The target is the nucleoid-associated protein EG19_04065 from Thermoanaerobaculum.

Target sequence: MKIQELLRQAQKAQESLQQQLSQLEVEGRAGGGLVVVRLNGLKELKGVSFEPSALTEADAELLAEMVKVAWEEAAREADAKAKGLLASMGLPGGLF

Starting nanobody, numbered sequentially: QVQLQESGGGLVQTGGSLRLSCKASGRTLDDFLMAWSRQAPGKQREFVASIRWSNGKTYYSGSVKGRFTVSRDNAKETVYLQMNDLKPEDSAVYYCAAQLLRPSGGSDYGREYWGRGTQVTVSS

Here is the predicted structure of the unmutated complex.
């Protein structure tokens, strides 16, 4: 009885957290902004932007490397925001 | 680890010039992409210019191309930003950044190091 109520409340909290994370947006940058990667709080890719001059001056290998490092930075920001959101909801940062 | 210190900011009138410097220390810059970005109050940090240390290749945002020049001095491990024909829209805190791009760089691969910034104010 009380255990079933607790499980229902936990499921609603998890769904609310996932919905809130999906609405958070984070960015990572490479080269001071030559490449910008955007993720949501679930680390789903929302977009990649390039400075136009980078496309004419950088080769494909450098562009690919810049996308990779920008993604890494965005992912770290997503983790930081998720931890902050869990804390604001009174949830342990390790639930996910 | 890389420490960056910007200097050269200040107040200048529209049409004037400033030269910013960014002194790097802590390790060699051979595999780094060095950059300048800026942030005005209430706005997101935006790209200004960058230079790849190994070959000196430069990149500019469209808003500053033709007015700003990024350069390096290998011996002093310093990056410069020469800013000419300054406009009130160029007012911001200017940040120097360094980012290691080669994957063999250990635990700091891909990490973007930032300076504390230097204020540039362009008056009408």
């Amino acid at each position: 009885m009380k255990i079933q109520e607790l499980l229902r409340q936990a499921q609603k909290a998890q769904e609310s957290l996932q919905q809130q994370l999906s609405q958070l947006e984070v960015e990572g940058r490479a080269g001071g902004g030559l490449v910008v990667v955007r993720l949501n709080g679930l680390k789903e890719l929302k977009g990649v932007s390039f400075e136009p001059s980078a496309l004419t001056e950088a080769d494909a290998e450098l562009l690919a490397e810049m996308v990779k490092v920008a993604w890494e930075e965005a992912a770290r920001e997503a983790d930081a925001k998720a931890k902050g959101l869990l804390a604001s909801m009174g949830l342990p940062g390790g639930l996910f | 680890q890389v420490q960056l210190q910007e200097s050269g900011g200040g107040l200048v009138q529209t049409g004037g010039s400033l030269r910013l410097s960014c002194k790097a220390s802590g390790r060699t810059l051979d595999d780094f992409l060095m950059a300048w970005s800026r942030q005005a109050p209430g706005k997101q940090r935006e790209f200004v210019a960058s230079i790849r240390w190994s070959n000196g290749k430069t990149y500019y945002s469209g808003s500053v191309k033709g007015r700003f020049t990024v350069s390096r001095d290998n011996a002093k491990e310093t990056v410069y930003l020469q800013m000419n024909d300054l406009k009130p829209e160029d007012s911001a805190v200017y940040y120097c950044a360094a980012q290691l791009l080669r994957p063999s760089g250990g635990s700091d691969y891909g990490r973007e190091y930032w300076g504390r910034g230097t204020q540039v104010t362009v008056s009408s």

All structures and binding outcomes here are predictions from modelled complexes, not measurements.

## Design 1: S50V, K57S, Y109R

Three nanobody residues were substituted together. Ser50 in CDR2 had grazed target Gly31 and Leu34, Lys57 had hydrogen-bonded to the backbone of target Glu57, and Tyr109 in CDR3 had hydrogen-bonded to target Glu65 while resting on Val69.

The modelled interaction was essentially unchanged, so the starting nanobody remained the parent sequence. Val50 lay against target Gly31, and Ser57 had no consistent contact. Arg109 formed salt bridges with target Glu65 and Glu72 but also approached positively charged Lys68. Gains and losses may have cancelled.

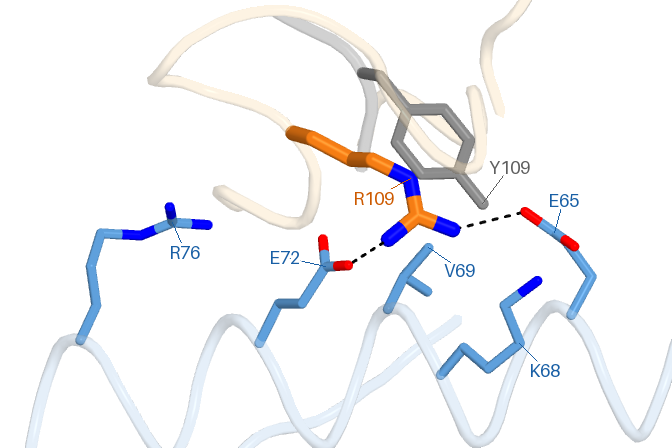
Y109R, with the old side chain gray, the new one orange, and target Glu65, Lys68, Val69, Glu72 and Arg76 blue. In every panel, a dashed line is a polar contact in that particular model; the text goes by what most predictions agree on, which may be fewer bonds.

## Design 2: L101G

Leu101 in CDR3 had packed against Val69 on a target helix. Replacing it with glycine was expected to reduce affinity, and the parent was kept. No reliable binding pose emerged. Glycine removes a hydrophobic side chain and loosens the backbone, either of which could have been costly.

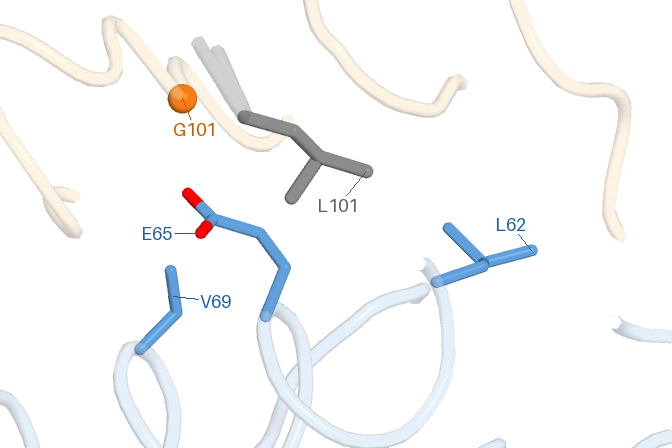
L101G beside target Leu62, Glu65 and Val69.

## Design 3: K57N, Q99V, P103K

Binder Lys57 had contacted target Glu57, and Pro103 had brushed target Glu65. Gln99 in CDR3 had hydrogen-bonded to the backbone of target Arg29 and Gly31.

With all three replaced, the modelled interaction became much weaker, and the design was dropped. Its pose was uncertain. Valine cannot make glutamine's side-chain hydrogen bonds, a plausible cause, although the other substitutions may have contributed.

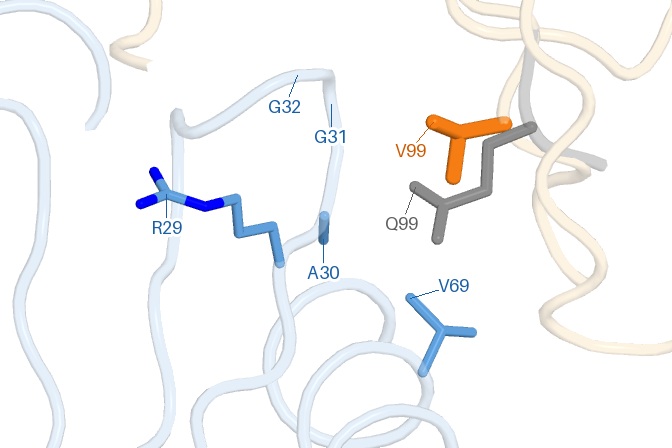
Q99V laid onto the parent's pose, with target Arg29, Ala30, Gly31, Gly32 and Val69.

## Design 4: G110E

Gly110 in CDR3 had lain at the edge of contact with target Val69 and Glu73. Predicted affinity fell with glutamate here, so the parent stood. The model gave no dependable pose. An acid may have been unwelcome near target Glu73, or the loop may have needed glycine's flexibility.

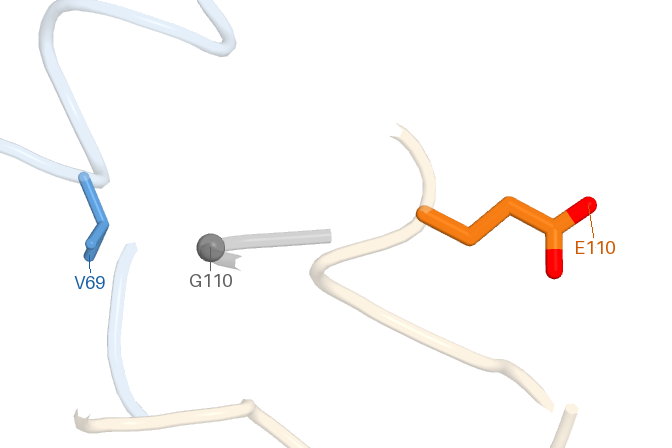
G110E near target Val69.

## Design 5: Y59F

Tyr59 in CDR2 had rested against target Leu34, Glu57 and Ala58. Removing its hydroxyl was expected to enhance affinity, and this design became the parent sequence.

Phe59 kept those contacts and also reached target Ser53, Ala54 and Leu62. The hydroxyl had made no hydrogen bond to the target, so a purely nonpolar ring probably settled more easily into this largely hydrophobic patch. Elsewhere, binder Glu112 gained a salt bridge to target Arg29, while binder Arg45 drew near that same positive charge.

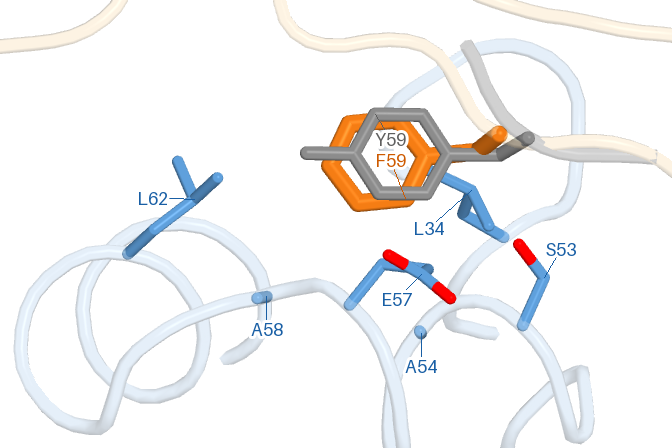
Y59F among target Leu34, Ser53, Ala54, Glu57, Ala58 and Leu62.

## Design 6: A35L

Ala35 in CDR1 had sat against Gly31 in the target's glycine-rich loop. Leucine made the modelled interaction far weaker and was not retained.

Leu35 touched target Gly31 and Gly32, but binder Ser37 lost its hydrogen bond to the Gly32 backbone, and binder Leu33 left target Met66. The larger side chain probably held the loop away from its other partners.

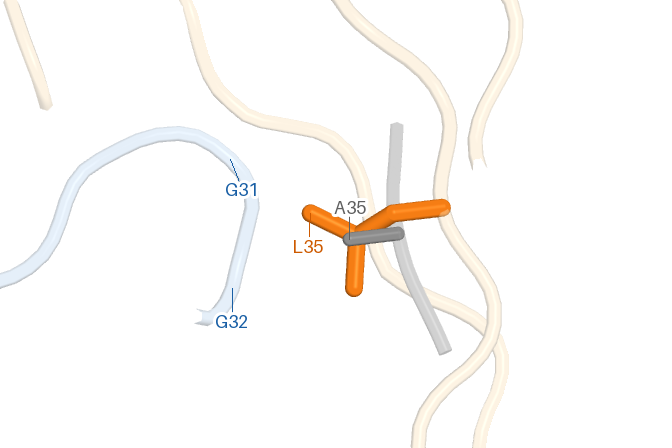
A35L against target Gly31 and Gly32.

## Design 7: S50T

In the parent sequence, Ser50 had packed against target Leu34. With threonine, the modelled interaction grew stronger, and S50T was carried forward alongside Y59F.

Thr50 hydrogen-bonded to the backbone of target Gly31 and lay against both Gly31 and Leu34. Its added methyl group likely filled a small space and oriented the hydroxyl. The similarly shaped valine of design 1 had lacked that hydroxyl.

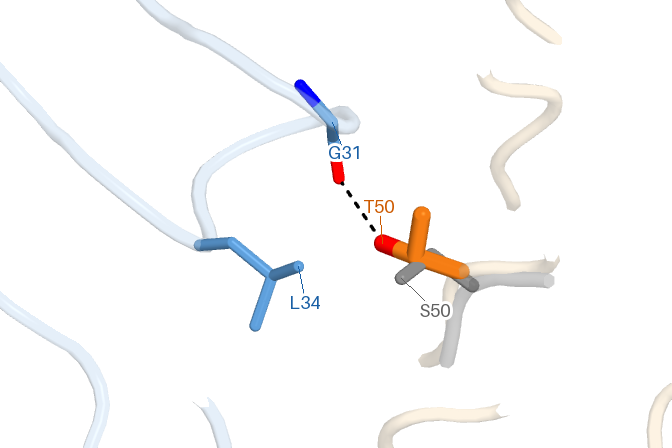
S50T with target Gly31 and Leu34.

## Design 8: L100M

Leu100 in CDR3 had only skimmed target Val69. Methionine was expected to leave affinity about the same, and the parent was retained. Met100 was equally peripheral. Binder Tyr109 lost its hydrogen bond to target Glu65, which suggested that this bond contributed little.

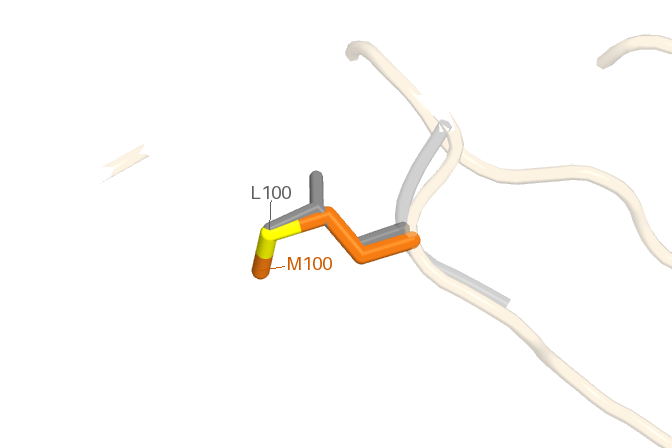
L100M, with no target residue close enough to be drawn.

## Design 9: R52P, G110L, E112D

Binder Arg52 had leaned on target Leu62, and Gly110 had lightly touched the helix around target Glu73. Glu112 in CDR3 had formed a salt bridge with target Arg29 and a hydrogen bond to the Gly32 backbone.

The combination was expected to reduce affinity sharply and was discarded. Pro52 still met target Leu62, Leu110 found no stable contact, and Asp112 sat near the like charge of target Glu73. Binder Thr50 also lost its hydrogen bond to target Gly31. Repulsion and altered loop shapes were both plausible causes, but no substitution was isolated.

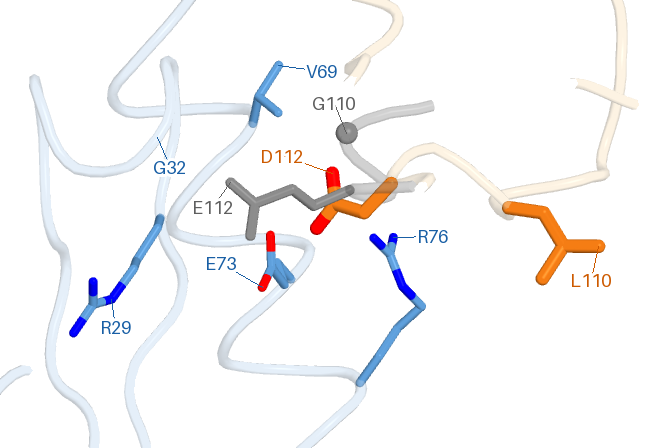
E112D and G110L with target Arg29, Gly32, Val69, Glu73 and Arg76.

## Design 10: R102V

Arg102 in CDR3 had formed a salt bridge with target Glu61. Valine made no appreciable difference to predicted affinity, so the parent stayed. Val102 merely grazed target Glu65. The lost salt bridge had probably been worth little, as is common when water competes for exposed charges.

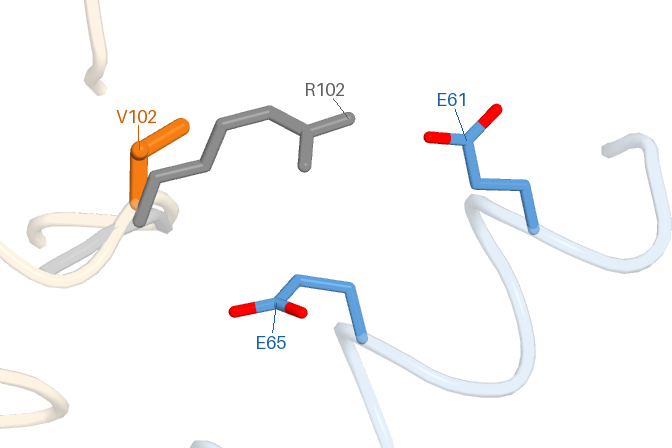
R102V near target Glu61 and Glu65.

## Design 11: R52M

Arg52 in CDR2 had packed against target Leu62. The modelled interaction held steady with methionine, and the substitution was not adopted. Met52 made the same contact, suggesting that arginine's hydrocarbon stem had mattered more here than its charge.

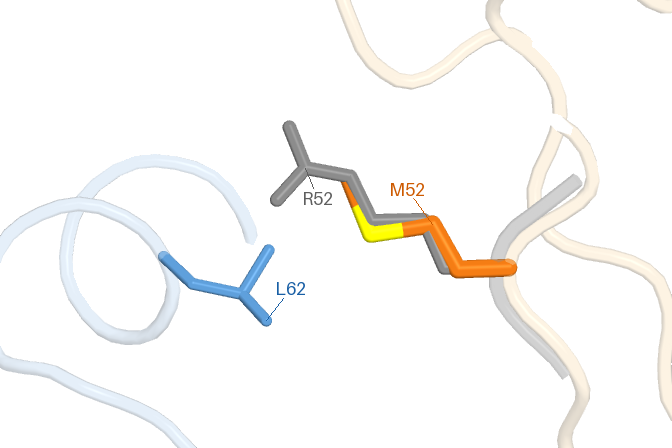
R52M against target Leu62.

## Design 12: T58S

Thr58 in CDR2 had made no persistent contact with the target. Serine was expected neither to enhance nor to reduce affinity, and the parent was unchanged. Ser58 also stayed clear of the target. Binder Phe59 lost contact with target Ser53, and binder Tyr109 its bond to target Glu65, without evident cost.

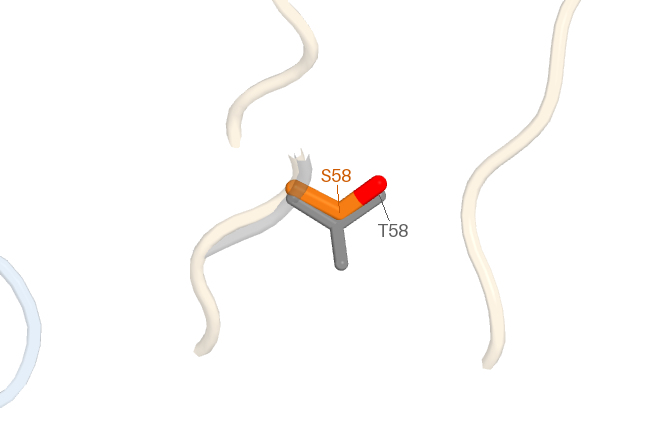
T58S, with no target residue near enough to be shown.

## Design 13: T50F, K57R, F59K

All three substitutions lay in CDR2. Thr50 had hydrogen-bonded to target Gly31, Lys57 had paired with target Glu57, and Phe59 had covered the patch around target Leu34 and Leu62.

The modelled interaction weakened greatly, and the design was set aside. Phe50 reached target Leu34, Leu62 and Met66 but made no hydrogen bond. Arg57 paired with target Asp59, while Lys59 made only glancing contacts. Losing both the threonine hydroxyl and the aromatic ring at 59 probably outweighed the new contacts, although their effects could not be separated.

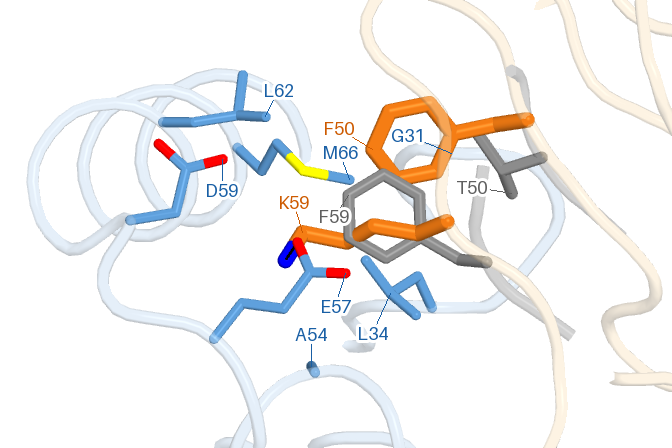
F59K and T50F with target Gly31, Leu34, Ala54, Glu57, Asp59, Leu62 and Met66.

## Design 14: K57H, Q99L, D108T

Binder Lys57 had formed a salt bridge with target Glu57, and Asp108 had brushed target Arg76. Gln99 had bonded to the backbone of target Arg29 and Gly31 while touching Val69.

A large drop in affinity was predicted, leaving the parent in place. No pose could be assigned with confidence. As in design 3, a nonpolar residue had replaced Gln99, which pointed to its amide as important. Both designs also changed position 57 and another residue, so this remained an inference.

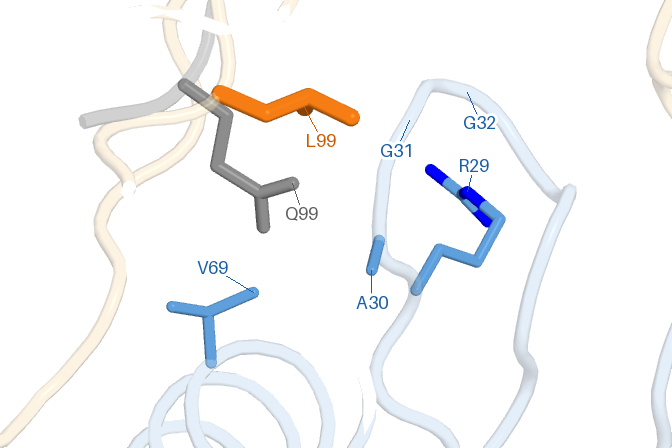
Q99L laid onto the parent's pose, with target Arg29, Ala30, Gly31, Gly32 and Val69.

## Design 15: K57S, R111S, E112P

Binder Lys57 had paired with target Glu57, and Arg111 had rested against target Arg76. Glu112 had bonded to target Arg29 and the Gly32 backbone.

Together, these substitutions were expected to enhance affinity, and all three entered the parent sequence. Ser57 had no lasting contact, Ser111 grazed target Glu73 and Arg76, and Pro112 grazed Glu73. Binder Tyr109 exchanged its hydrogen bond to target Glu65 for one to the Val69 backbone.

The direct contacts did not explain the gain, since salt bridges were lost. Relief of repulsion may have helped: Arg111 was gone from beside target Arg76, and binder Arg45 no longer approached target Arg29. Proline may also have stiffened CDR3. No single substitution could be credited.

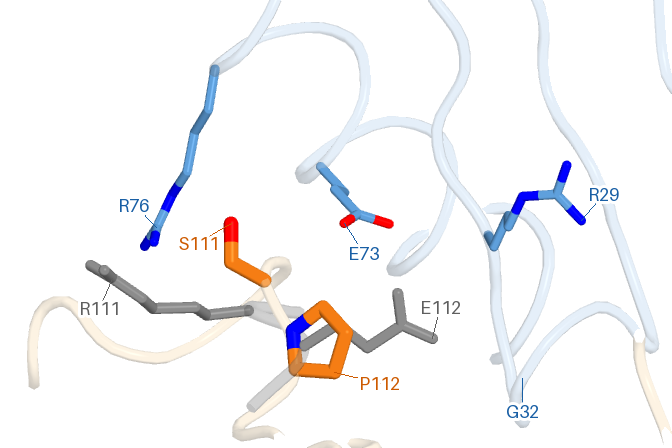
E112P and R111S with target Arg29, Gly32, Glu73 and Arg76.

## Design 16: T50P

Binder Thr50 had hydrogen-bonded to target Gly31 and packed against Gly31 and Leu34. Proline left the modelled interaction much weaker and was rejected.

Pro50 scarcely reached either residue, and binder Leu33 also slipped off target Gly31. Proline has no hydroxyl and fits poorly within a β-strand, so it probably disturbed the surface that received the target loop.

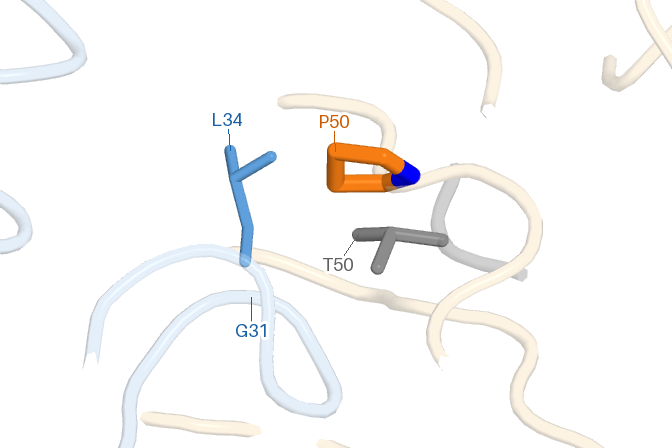
T50P with target Gly31 and Leu34.

## Design 17: L100W

Binder Leu100 had made only marginal contact with target Val69. Tryptophan was expected to reduce affinity, so leucine stayed.

Trp100 added no packing against the target. Meanwhile, binder Leu101 lost contact with target Glu65, and binder Tyr109 lost its bond to the Val69 backbone. Since flexible methionine had been tolerated, the bulky ring probably shifted CDR3.

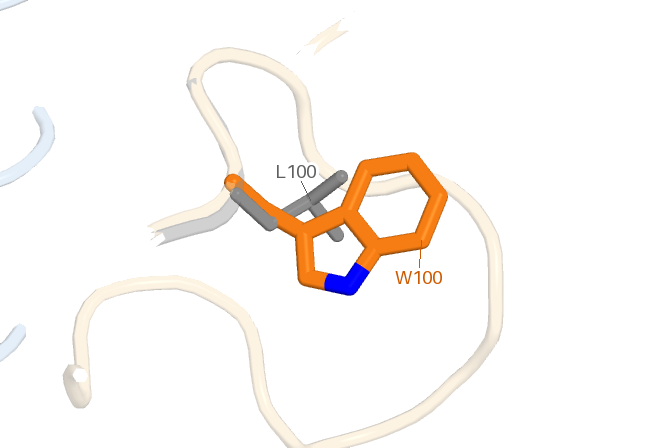
L100W, with no target residue within drawing range.

## Design 18: Y109H

Binder Tyr109 had lain across target Val69 and Glu72, hydrogen-bonding to the Val69 backbone and, through its own backbone, to Arg76. The modelled interaction got weaker with histidine, and the parent was kept.

His109 touched only target Arg76, and binder Ser107 lost its backbone bond to that residue. The smaller ring apparently could not span the helix surface. Arginine in design 1 had retained packing on target Val69 and Glu72, so reach may have mattered more than aromaticity.

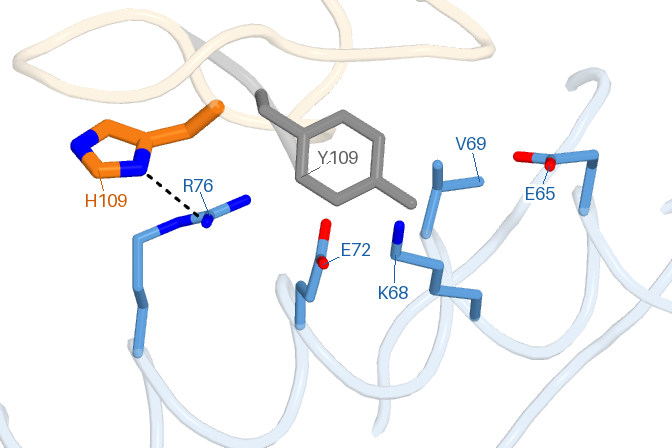
Y109H with target Glu65, Lys68, Val69, Glu72 and Arg76.

## Design 19: L33F, L101Q, Y109K

Leu33 in CDR1 had touched target Gly31 and Met66. In CDR3, Leu101 had packed against target Leu62 and Glu65, and Tyr109 against target Val69 and Glu72.

Predicted affinity declined, and the design was not taken forward. Phe33 added contact with target Leu62, but Gln101 kept only Leu62 and Lys109 only Arg76. Binder Ser37 also lost its hydrogen bond to target Gly32. Poorer coverage of the helix and crowding at the glycine loop could each have contributed.

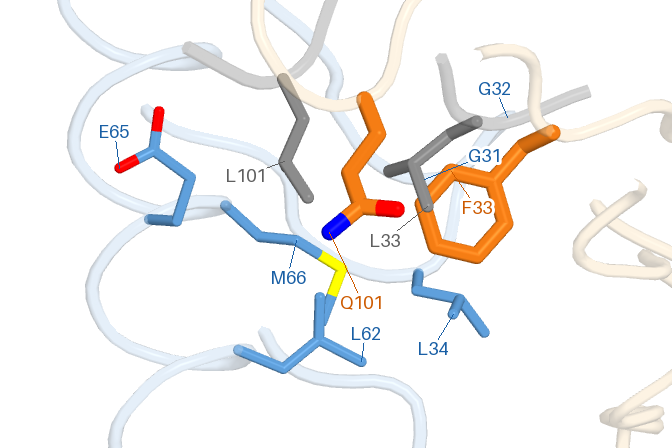
L33F and L101Q with target Gly31, Gly32, Leu34, Leu62, Glu65 and Met66.

## The resulting nanobody

Design 15 was the best overall, carrying S50T, K57S, Y59F, R111S and E112P. Its interface was modelled with confidence, and its predicted affinity was far higher than that of the starting nanobody.

Final sequence: QVQLQESGGGLVQTGGSLRLSCKASGRTLDDFLMAWSRQAPGKQREFVATIRWSNGSTFYSGSVKGRFTVSRDNAKETVYLQMNDLKPEDSAVYYCAAQLLRPSGGSDYGSPYWGRGTQVTVSS

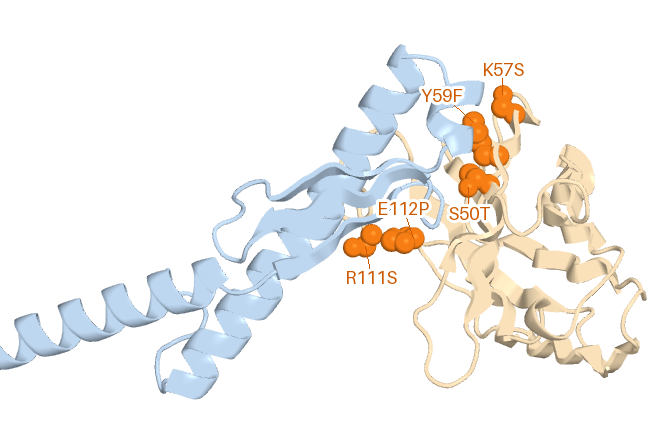
The final complex, with the target pale blue, the binder pale orange, and side chains differing from the start as orange spheres.

## What the predictions favored

At the target's Gly31–Gly33 loop, the predictions favored a close fit with hydrogen bonds to the target backbone. Binder Ser37, Thr50 and Gln99 supplied those bonds, while Leu33, Ala35 and Phe47 packed around the loop. Position 35 needed to stay small, and position 50 did best with a compact side chain bearing a hydroxyl.

The patch around target Leu34, Ala58 and Leu62 favored a nonpolar aromatic ring at binder position 59. Along the target helix from Leu62 to Arg76, the preferred residues were hydrophobic Leu101 and the large Tyr109, with glycine retained at binder position 110.

Salt bridges appeared less valuable: binder Arg102 was replaceable, and Lys57 and Glu112 were absent from the best design. The predictions argued against bulk at binder positions 35 and 100, proline at 50, and shorter side chains at 101 and 109. More tentatively, they discouraged nonpolar replacements for binder Gln99, acids near target Glu73, and positive charges beside target Arg29 or Arg76.